The target is a YbaB/EbfC family nucleoid-associated protein from Pseudonocardiaceae; members of this family bind DNA. The binder is an antibody Fv, a paired heavy-chain and light-chain variable domain, numbered sequentially along each chain. Nothing here was measured in a laboratory: the structures are computed models, and each effect was called from a structure prediction model's own score for the interface.

Target sequence: MSSVDRTRVEALRQEYERQRDGLDELRRRMGELSVTAVSARREVSVTVGPQGTVTDLRFPTSAYRRLAPTELSTLLLRTIGEAREQVLDEAVEIMTPLLPPEFSLDPRELLSGRVSVGRFEPSEPLPPPVGTLDRAGGAGDA

Starting design, heavy-chain then light-chain: VH: EVQLQQSGPELVKPGASVKISCKASGYSSMLYVINWVKQSHGKNLEWIGLIIYFFGVARYNQKFKGKATLTVDKSSRTAYMELLSLTSEDSAVYYCARIAIFFPDLDVWGAGTTVTVSS VL: DIQMTQTTSSLSASLGDRVTISCRASQDISYYLHWYQQKPDGTVNLLIFYAVLLASGVPSRFSGSGSGTDYSLTISNLEQEDIATYFCQQRYSKAWTFGGGTKLEIK

Predicted structure:
């Protein structure tokens, strides 16, 4: 392997490690995500965390009293869904610029295509970055 | 040992659609990309697209836009590819491959799903 | 699309030989090149990523080299289990593409 090839390989490995370090910032920013959705007539307000967990549910005005219990239940489910969709959209916005170039997403395609994401598993945290496993490449090489 | 479990062979008529599955067993993998590859006549490999499992967001090879649709179902830990408006040119073996977003050396391939379109 | 060319479609070698498989890109792909091994039973494994980095669990007799448009996979001390078809893939452009493959046989 030539000295130029060794220099280029080292640059690639350093870029890989830089992206792994960016995972800690990603985890921090996503862990701080909190989205509040409010229904159109302010009957209900729902706050959702980064894992899709409802962390707060409020009735900011007395407008909910105009709803039958069935209507209120339907509005709550809708408002929870909207909050979860919004937190996912924000998570995508945070993650997209941090993705390795080969996996990059076009933000315009995301908006036009509408992201279809299954329900978050309430008990599943975001996984650790792969670089925090035994395969962290910088430990012996730094 | 980690393997991706792909659905079985499909024999379909021209003009129909088919949906094939790719299931990861054994763990939740939120920072993985599911990659789909077509192999024609046991030789030529073509990249179809990828879907980021956590977001359910797909990126396609332009050649396969309108032909393939990629989705995930997180509750069953299964990725799907649907092929539309099948012709004999769609007869191939289709592979799924899982790549870790930040460590692409963790590339795990399924065994392939044979799709045969017969007139 | 970036075209990937593996000029040698078939290669015969003896056990213990050193073989080199070439892959050329139609434009500079800046080390965004990966090597795959497809066994006769259809099993596909990643061997080399980013042109030069050995994938986990792959024997050290496999190595990658090259830059720009010209890349190579080298197998030293060829073994029976190395009978396979070898593909290069670029991940530089939005449309990832594969080379046509090089089938390796032991004579």
């Amino acid at each position: 392997m030539s000295s130029v090839d060794r220099t280029r390989v080292e640059a690639l490995r350093q870029e890989y490690e830089r992206q792994r370090d960016g995972l800690d910032e990603l985890r921090r920013r996503m862990g701080e995500l909190s989205v509040t959705a409010v229904s159109a007539r302010r009957e209900v307000s729902v706050t959702v965390g980064p894992q899709g967990t409802v962390t707060d549910l409020r009735f900011p005005t007395s407008a909910y009293r105009r709803l039958a219990p069935t209507e209120l239940s339907t509005l709550l489910l809708r408002t929870i869904g909207e909050a979860r969709e919004q937190v996912l959209d924000e998570a995508v916005e945070i993650m997209t610029p941090l993705l390795p170039p080969e996996f990059s997403l076009d933000p315009r395609e995301l908006l036009s295509g509408r992201v279809s994401v299954g329900r978050f598993e309430p008990s599943e945290p975001l996984p650790p970055p792969v670089g925090t496993l035994d395969r962290a490449g910088g430990a012996g090489d730094a | 040992e980690v393997q991706l479990q792909q659905s079985g062979p499909e024999l379909v008529k021209p003009g129909a659609s088919v949906k094939i599955s790719c299931k990861a067993s054994g763990y939740s993998s939120m920072l993985y990309v599911i990659n789909w590859v077509k192999q024609s006549h046991g030789k030529n490999l073509e990249w179809i697209g990828l879907i980021i499992y956590f977001f359910g967001v797909a990126r396609y090879n332009q050649k396969f836009k309108g032909k393939a649709t990629l989705t995930v179902d997180k509750s069953s830990r299964t990725a799907y590819m649907e092929l539309l408006s099948l012709t004999s040119e769609d007869s191939a073996v289709y592979y799924c491959a899982r790549i870790a977003i930040f460590f692409p050396d963790l590339d795990v391939w399924g065994a392939g799903t044979t799709v045969t379109v017969s007139s | 699309d970036i075209q990937m060319t593996q000029t040698t479609s078939s290669l015969s070698a003896s056990l213990g030989d050193r073989v080199t498989i070439s892959c050329r890109a139609s434009q500079d792909i800046s080390y965004y090149l990966h090597w795959y091994q497809q066994k006769p039973d259809g099993t596909v494994n990643l061997l080399i990523f980013y042109a030069v980095l050995l994938a986990s669990g792959v024997p050290s007799r496999f190595s990658g080299s090259g830059s720009g448009t010209d890349y190579s996979l080298t197998i030293s001390n060829l073994e029976q289990e190395d009978i396979a078809t070898y593909f290069c893939q670029q991940r530089y452009s939005k449309a990832w593409t594969f080379g046509g493959g090089t089938k390796l046989e032991i004579k």

In its modelled pose, the starting design set a largely greasy heavy-chain surface against the target. In CDR-H2, Phe54 lay on target Met30, Phe55 on target Val92 and Met95, and Ile52 and Val57 on target Leu105. In CDR-H3, Ile101 and Phe102 both met target Pro100, with Phe102 also reaching target Leu23. Heavy-chain Arg59 hydrogen-bonded to the backbone of target Glu102 and Ser104. The light-chain covered the edge, with Tyr31 near target Arg8 and Leu12, and Tyr50 hydrogen-bonded to target Glu102.

### Design 1

Heavy-chain Ser28 to Asp, Leu31 to Glu and Pro104 to Ser — predicted effect: neutral for binding. The running best was unchanged. In CDR-H1, Asp28 lost the hydrogen bond Ser28 had made to target Glu124, while Glu31 left target Met95 and formed a salt bridge with target Arg27. In CDR-H3, Ser104 gave up contact with target Tyr16. The new charge pair possibly offset the lost contacts.

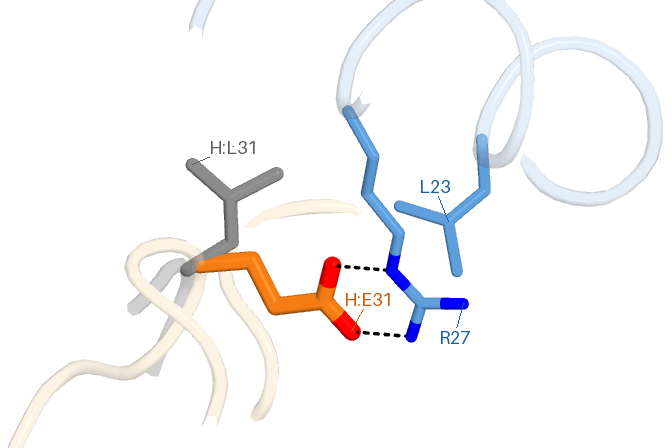
Heavy-chain Leu31 to Glu near target Leu23 and Arg27, with the old side chain in gray, the new one in orange and the target's residues in blue. Throughout, dashed lines are the polar contacts of just the one model drawn; the text follows the consensus of the predictions, so the two can differ.

### Design 2

The variant with heavy-chain Val57 to Pro (CDR-H2) and Asp105 to Leu (CDR-H3) was set against the running best, and its predicted binding was inferior. It was not carried forward. Val57 had rested on target Leu105 and Leu110, and Asp105 had only grazed target Tyr16. The variant's placement was too uncertain to read new contacts. Proline's rigid ring may have suited the CDR-H2 loop poorly, but the two substitutions were not separated.

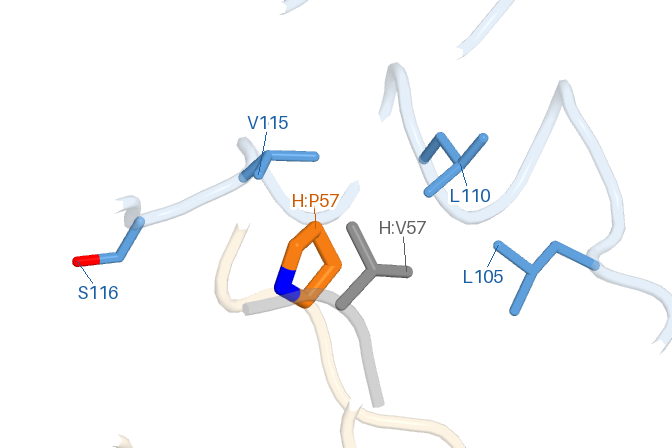
Heavy-chain Val57 to Pro, shown with target Leu105, Leu110, Val115 and Ser116.

### Design 3

Introduced into the running best, heavy-chain Asp105 to Tyr and light-chain Tyr50 to Ser were predicted to produce no net change in binding to the target. The running best stood. Tyr105 touched target Tyr16 as lightly as Asp105 had. In CDR-L2, the small Ser50 lost both the packing and the hydrogen bond to target Glu102. The pose shifted, and heavy-chain Phe55 and Phe102 gained contacts with target Leu105 and Gln19, which perhaps compensated.

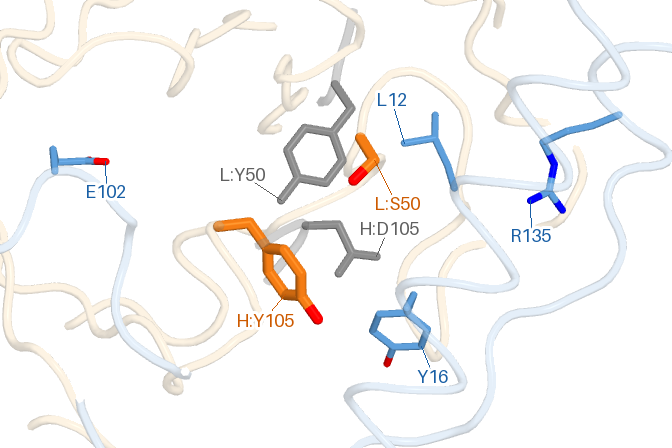
Light-chain Tyr50 to Ser and heavy-chain Asp105 to Tyr, with target Leu12, Tyr16, Glu102 and Arg135.

### Design 4

Heavy-chain Phe55 to Lys and Phe103 to Val — predicted effect: unfavorable for binding. The running best was kept. Phe55, in CDR-H2, had covered target Val92 and Met95; Phe103, in CDR-H3, had met target Val130. No trustworthy pose emerged for the variant. A charged lysine would be expected to suit the nonpolar Val92 and Met95 poorly, although the share of each substitution remained open.

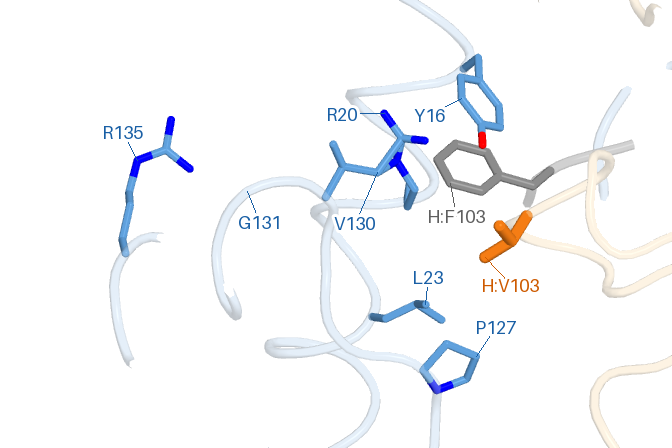
Heavy-chain Phe103 to Val, with target Tyr16, Arg20, Leu23 and Val130 among the residues drawn.

### Design 5

The variant with heavy-chain Met30 to Tyr (CDR-H1), Ile52 to Phe and Val57 to Ile (both CDR-H2) was set against the running best, and its predicted binding was superior. It became the running best. Tyr30 now lay on target Met30, where the old Met30 had only brushed target Glu124. Phe52 widened a contact with target Leu105 to include Met95, Leu99 and Phe103. Ile57 touched its neighbors only lightly. The larger aromatic surface probably helped, but the three substitutions arrived together.

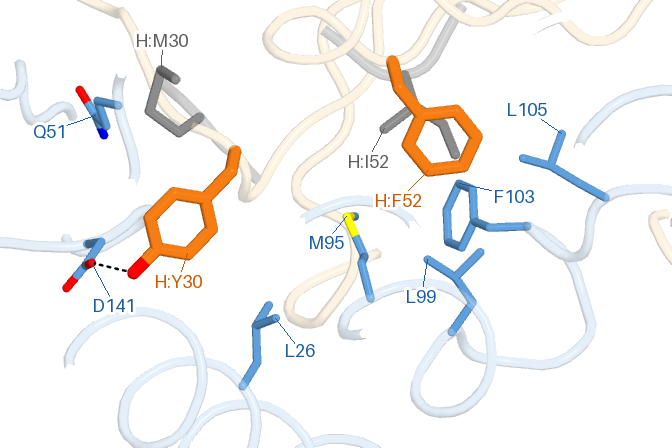
Heavy-chain Met30 to Tyr and Ile52 to Phe, near target Gln51, Met95, Leu99, Phe103 and Leu105.

### Design 6

Introduced into the running best, heavy-chain Tyr30 to Arg, Phe103 to Tyr and Asp105 to Pro were predicted to produce a large loss in binding to the target. None was retained. Tyr30 had covered target Met30, Phe103 had rested on target Arg20 and Leu23, and Asp105 had hydrogen-bonded to target Tyr16. The variant's pose could not be relied on. Proline cannot replace the aspartate's polar side chain, which may be one part of the loss.

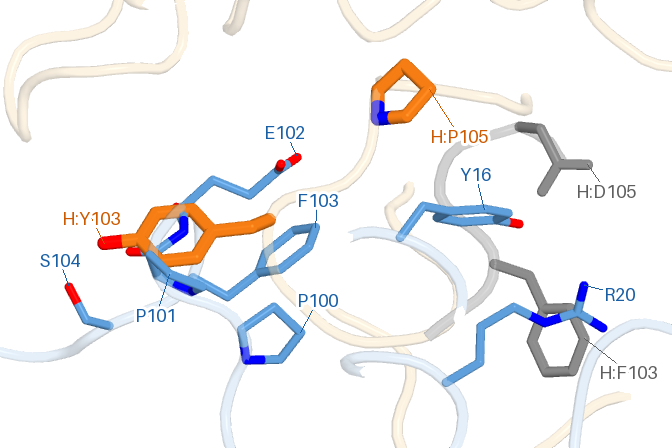
Heavy-chain Phe103 to Tyr and Asp105 to Pro, with target Tyr16, Arg20, Glu102 and Phe103 among the residues drawn.

### Design 7

Heavy-chain Leu31 to Phe and Phe103 to Val — predicted effect: neutral for binding. The running best did not change. Phe31 extended the contact of Leu31 with target Leu23 to Leu26 and Arg27. Val103 kept target Leu23 and exchanged Arg20 for Tyr16 and Gln19. Elsewhere the shifted pose lost contacts from heavy-chain Ile99 and Ile101 and light-chain Tyr50, which may have cancelled the gain at position 31.

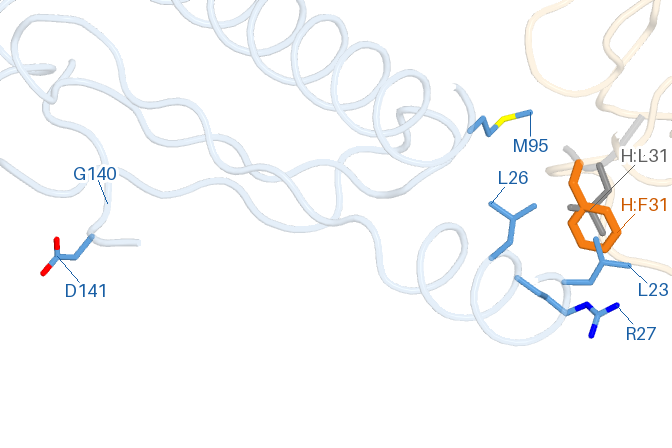
Heavy-chain Leu31 to Phe beside target Leu23, Leu26, Arg27 and Met95.

### Design 8

The variant with heavy-chain Tyr30 to Lys, heavy-chain Ile101 to Thr and light-chain Tyr31 to Leu was set against the running best, and its predicted binding was far inferior. It was dropped. Ile101 had been the most connected of the three, touching target Met95, Leu99, Pro100 and Phe103; Tyr30 had lain on target Met30 and light-chain Tyr31 on target Leu12. The new contacts could not be read with confidence. Threonine's smaller, more polar side chain probably fits that greasy pocket less well, though any of the three could have contributed.

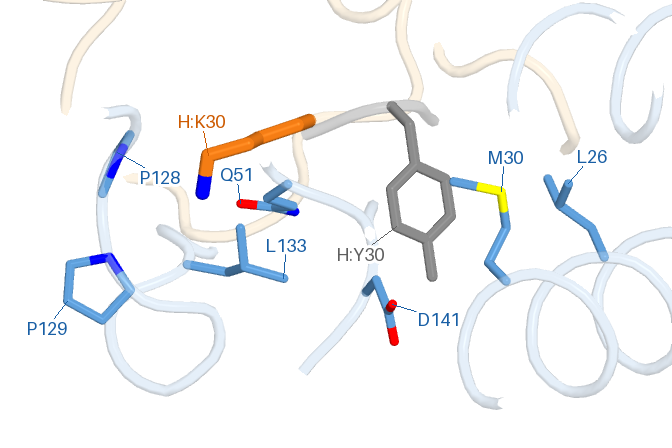
Heavy-chain Tyr30 to Lys, with target Leu26, Met30 and Gln51 among the residues drawn.

### Design 9

Introduced into the running best, heavy-chain Phe102 to His (CDR-H3) and light-chain Tyr50 to Arg (CDR-L2) were predicted to produce a loss in binding to the target. The running best remained. Phe102 had reached target Leu23, Leu26 and Pro100; His102 kept Pro100, added Leu98 and hydrogen-bonded to the backbone of Leu99, but left the two helix leucines. Arg50 kept target Tyr16 and lost Gln19 and Glu102. The more polar histidine was perhaps a poorer match for the leucines.

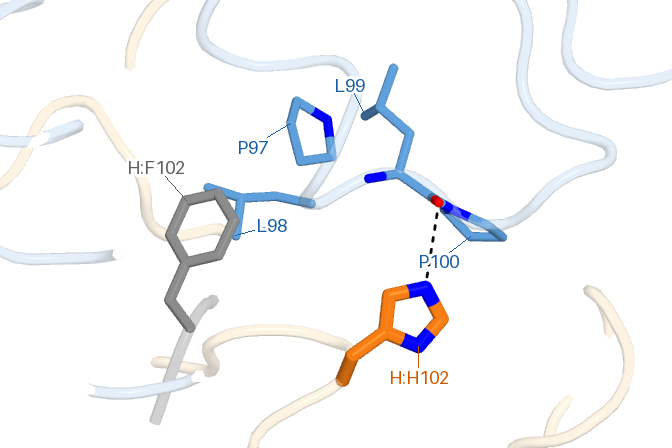
Heavy-chain Phe102 to His against target Pro97, Leu98, Leu99 and Pro100.

### Design 10

Heavy-chain Phe54 to Tyr and Leu106 to Thr — predicted effect: favorable for binding. This variant became the running best. In CDR-H2, Phe54 had touched only target Gln51. Tyr54 lay against target Met30, Pro50, Leu88 and Ala91 and hydrogen-bonded to the backbone of Pro50. Position 106, in CDR-H3, made no lasting contact before or after. The tyrosine, both aromatic and polar, is the likelier source of the gain, though the pair was not split.

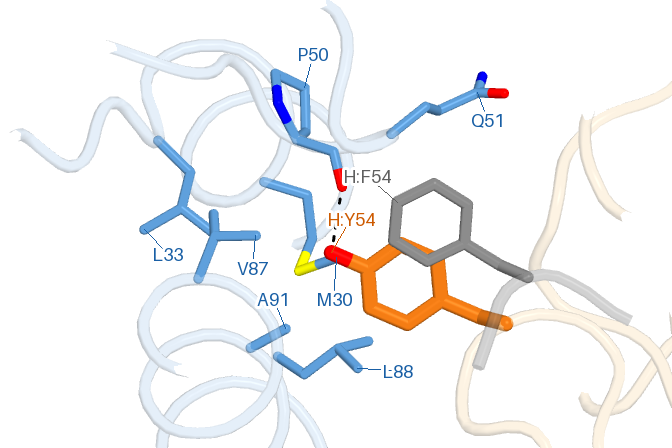
Heavy-chain Phe54 to Tyr among target Met30, Pro50, Gln51, Leu88 and Ala91.

### Design 11

The variant with heavy-chain Tyr30 to Met, Ile57 to Val and Phe103 to Val was set against the running best, and its predicted binding was indistinguishable. The running best was retained. Met30 held target Met30 and Gln51 and added Pro50. Val57 kept target Glu109 and Gly113 but lost Leu105 and Leu110, and Val103 kept Arg20 but not Leu23. All three replacements stayed nonpolar, which may explain the tolerance.

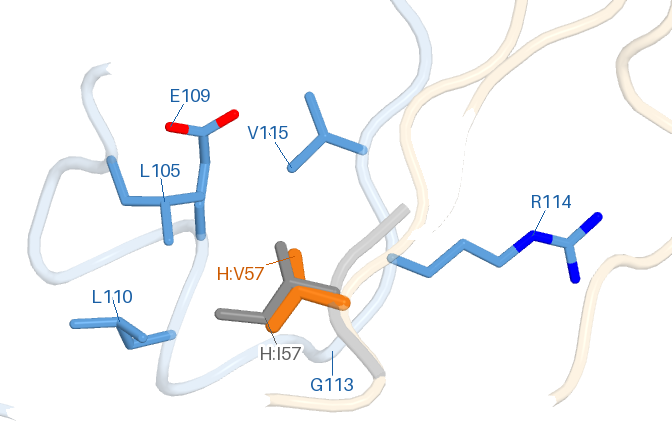
Heavy-chain Ile57 to Val, with target Leu105, Glu109, Leu110 and Gly113.

### Design 12

Introduced into the running best, heavy-chain Phe52 to Ile and Ile57 to Val were predicted to produce a loss in binding to the target. They were not adopted. Ile52 kept target Leu105 but lost Phe103, and Val57 kept Leu105 and Leu110 but lost Glu109 and Gly113. Arg59 also lost a salt bridge with target Glu109. Since Val57 had been part of a neutral combination in Design 11, the smaller side chain at position 52 is the likelier cause, though not a proven one.

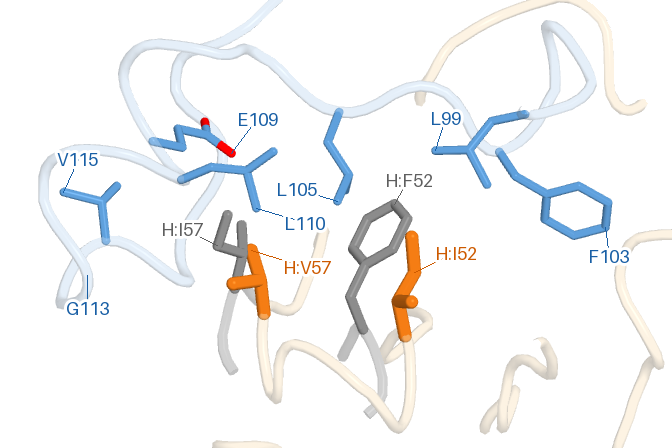
Heavy-chain Phe52 to Ile and Ile57 to Val, near target Phe103, Leu105, Glu109 and Leu110.

### Design 13

Heavy-chain Phe55 to Ile, light-chain Tyr32 to Phe and light-chain Lys94 to Glu — predicted effect: strongly unfavorable for binding. The running best held. Phe55 had spanned target Leu88, Ala91, Val92, Met95 and Leu105; Ile55 touched only Leu110. Light-chain Phe32 preserved the contacts of Tyr32 with target Pro101 and Glu102. Lys94 had bridged target Asp106 and Glu109, whereas Glu94 only skimmed Ser104. Placing a negative charge near two acidic residues probably contributed, alongside the lost Phe55 surface.

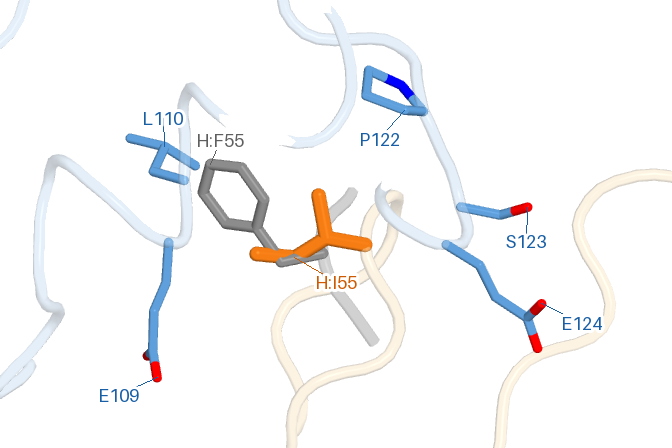
Heavy-chain Phe55 to Ile, with target Glu109, Leu110, Pro122 and Glu124 among the residues drawn.

### Design 14

The variant with light-chain Tyr31 to His (CDR-L1) and Val52 to Leu (CDR-L2) was set against the running best, and its predicted binding was indistinguishable. The running best was not replaced. His31 exchanged target Leu12 for a glancing touch on Arg8. Leu52, nonpolar like the valine, stayed on target Val9 and Leu12, which may have helped preserve this edge.

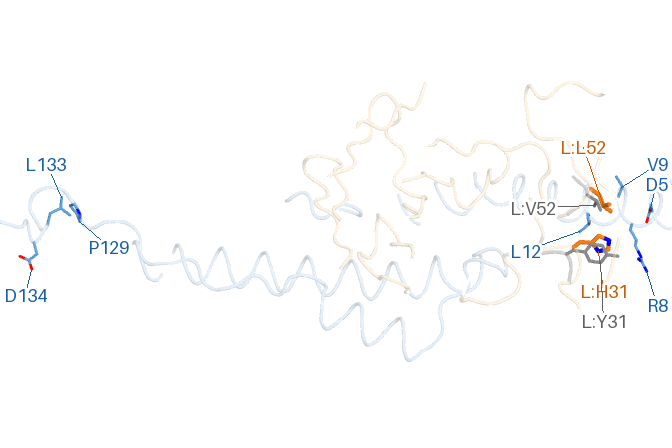
Light-chain Tyr31 to His and Val52 to Leu, with target Asp5, Arg8, Val9 and Leu12.

### Design 15

Introduced into the running best, heavy-chain Tyr30 to Ile and Phe103 to Val were predicted to produce no net change in binding to the target. The running best carried on. Both contacts thinned: Ile30 only skimmed target Met30 and Gln51, and Val103 did the same to Tyr16 and Leu23. New contacts from heavy-chain Leu31 to target Leu26 and from Phe102 to Leu99 may have made up for this.

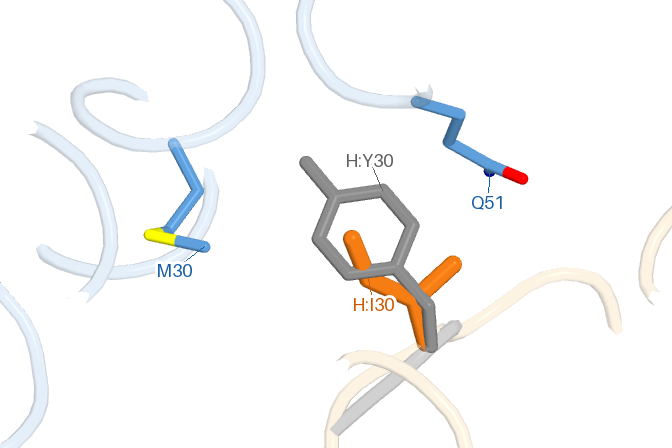
Heavy-chain Tyr30 to Ile beside target Met30 and Gln51.

### Design 16

Heavy-chain Leu31 to Phe and Phe103 to Val, the pair from Design 7, now placed beside Tyr54 and Thr106 — predicted effect: favorable for binding. This variant became the running best. Leu31 had touched only target Met95; Phe31 covered Leu23, Leu26, Arg27, Met30 and Met95. Val103 kept target Leu23 and exchanged Arg20 for Tyr16. The broader aromatic contact is the likelier source, since Val103 had also appeared in two neutral combinations, but the pair was never separated.

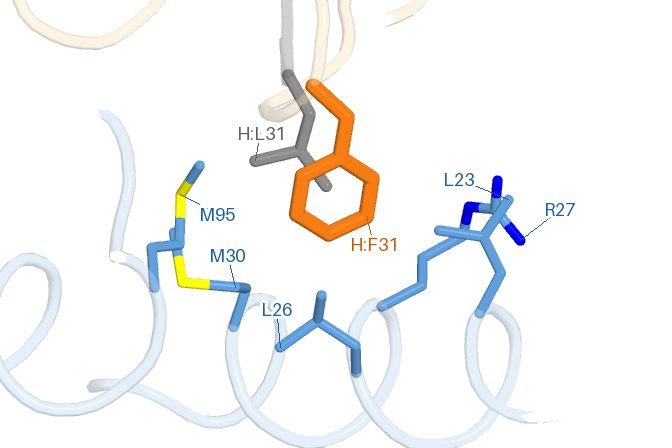
Heavy-chain Leu31 to Phe among target Leu23, Leu26, Arg27, Met30 and Met95.

### Design 17

The variant with heavy-chain Ser29 to Asn and light-chain Ser30 to Gly was set against the running best, and its predicted binding was indistinguishable. The running best stayed in place. Position 29 had no lasting contact in either form. Gly30, lacking a side chain that can hydrogen-bond, lost the link Ser30 had made to target Arg8, which suggests that this bond contributed little to the prediction.

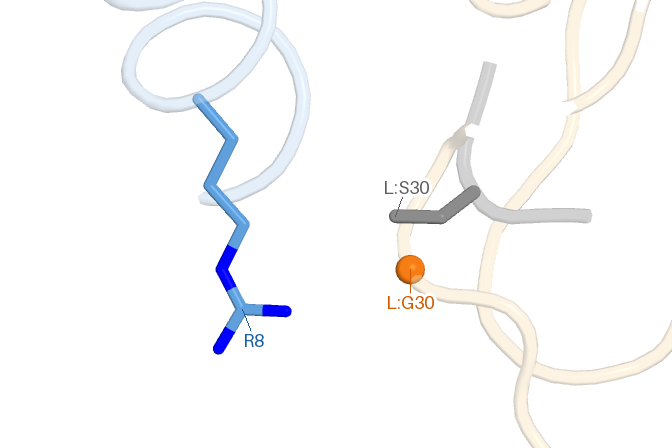
Light-chain Ser30 to Gly beside target Arg8.

### Final design

The overall best was the variant from Design 16, predicted to bind far better than the starting design, with a confidently modelled interface.

Final sequence, heavy-chain then light-chain: VH: EVQLQQSGPELVKPGASVKISCKASGYSSYFYVINWVKQSHGKNLEWIGLIFYYFGIARYNQKFKGKATLTVDKSSRTAYMELLSLTSEDSAVYYCARIAIFVPDTDVWGAGTTVTVSS VL: DIQMTQTTSSLSASLGDRVTISCRASQDISYYLHWYQQKPDGTVNLLIFYAVLLASGVPSRFSGSGSGTDYSLTISNLEQEDIATYFCQQRYSKAWTFGGGTKLEIK

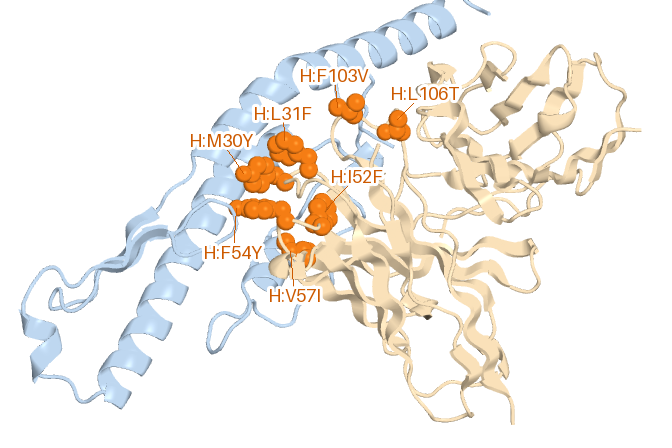
The whole final complex, with the target in pale blue, the binder in pale orange and the side chains that differ from the start as orange spheres.

### What this target wants from a binder

The predictions favor a broad, aromatic heavy-chain surface over the target's greasy helix face (Leu23, Leu26, Met30, Leu88, Ala91, Val92, Met95) and the neighboring loop (Leu99, Pro100, Phe103, Leu105). Phe31, Phe52, Tyr54, Phe55 and Phe102 carry most of it. Phe52 has the most consistent support, arriving with a gain and leaving with a loss, though always in company. Both replacements of Phe55, lysine and isoleucine, came with losses. Tyr54 appears to add a polar link to the backbone of Pro50. The benefit of Phe31 seemed to depend on its surroundings.

Other positions were more forgiving. Heavy-chain position 30 accepted tyrosine, methionine or isoleucine, while arginine and lysine appeared only in strongly unfavorable combinations. Position 103 accepted valine, and position 57 favored a nonpolar side chain other than proline. Ile101 is best left nonpolar, on the evidence of one mixed variant.

At the polar edge, the predictions favor keeping heavy-chain Arg59 near target Glu102, Ser104 and Glu109, and light-chain Lys94 near target Asp106 and Glu109. What to avoid, with the doubt that combined substitutions leave, is positive charge against the greasy helix face, negative charge beside the acidic residues, and trimming of the central aromatics.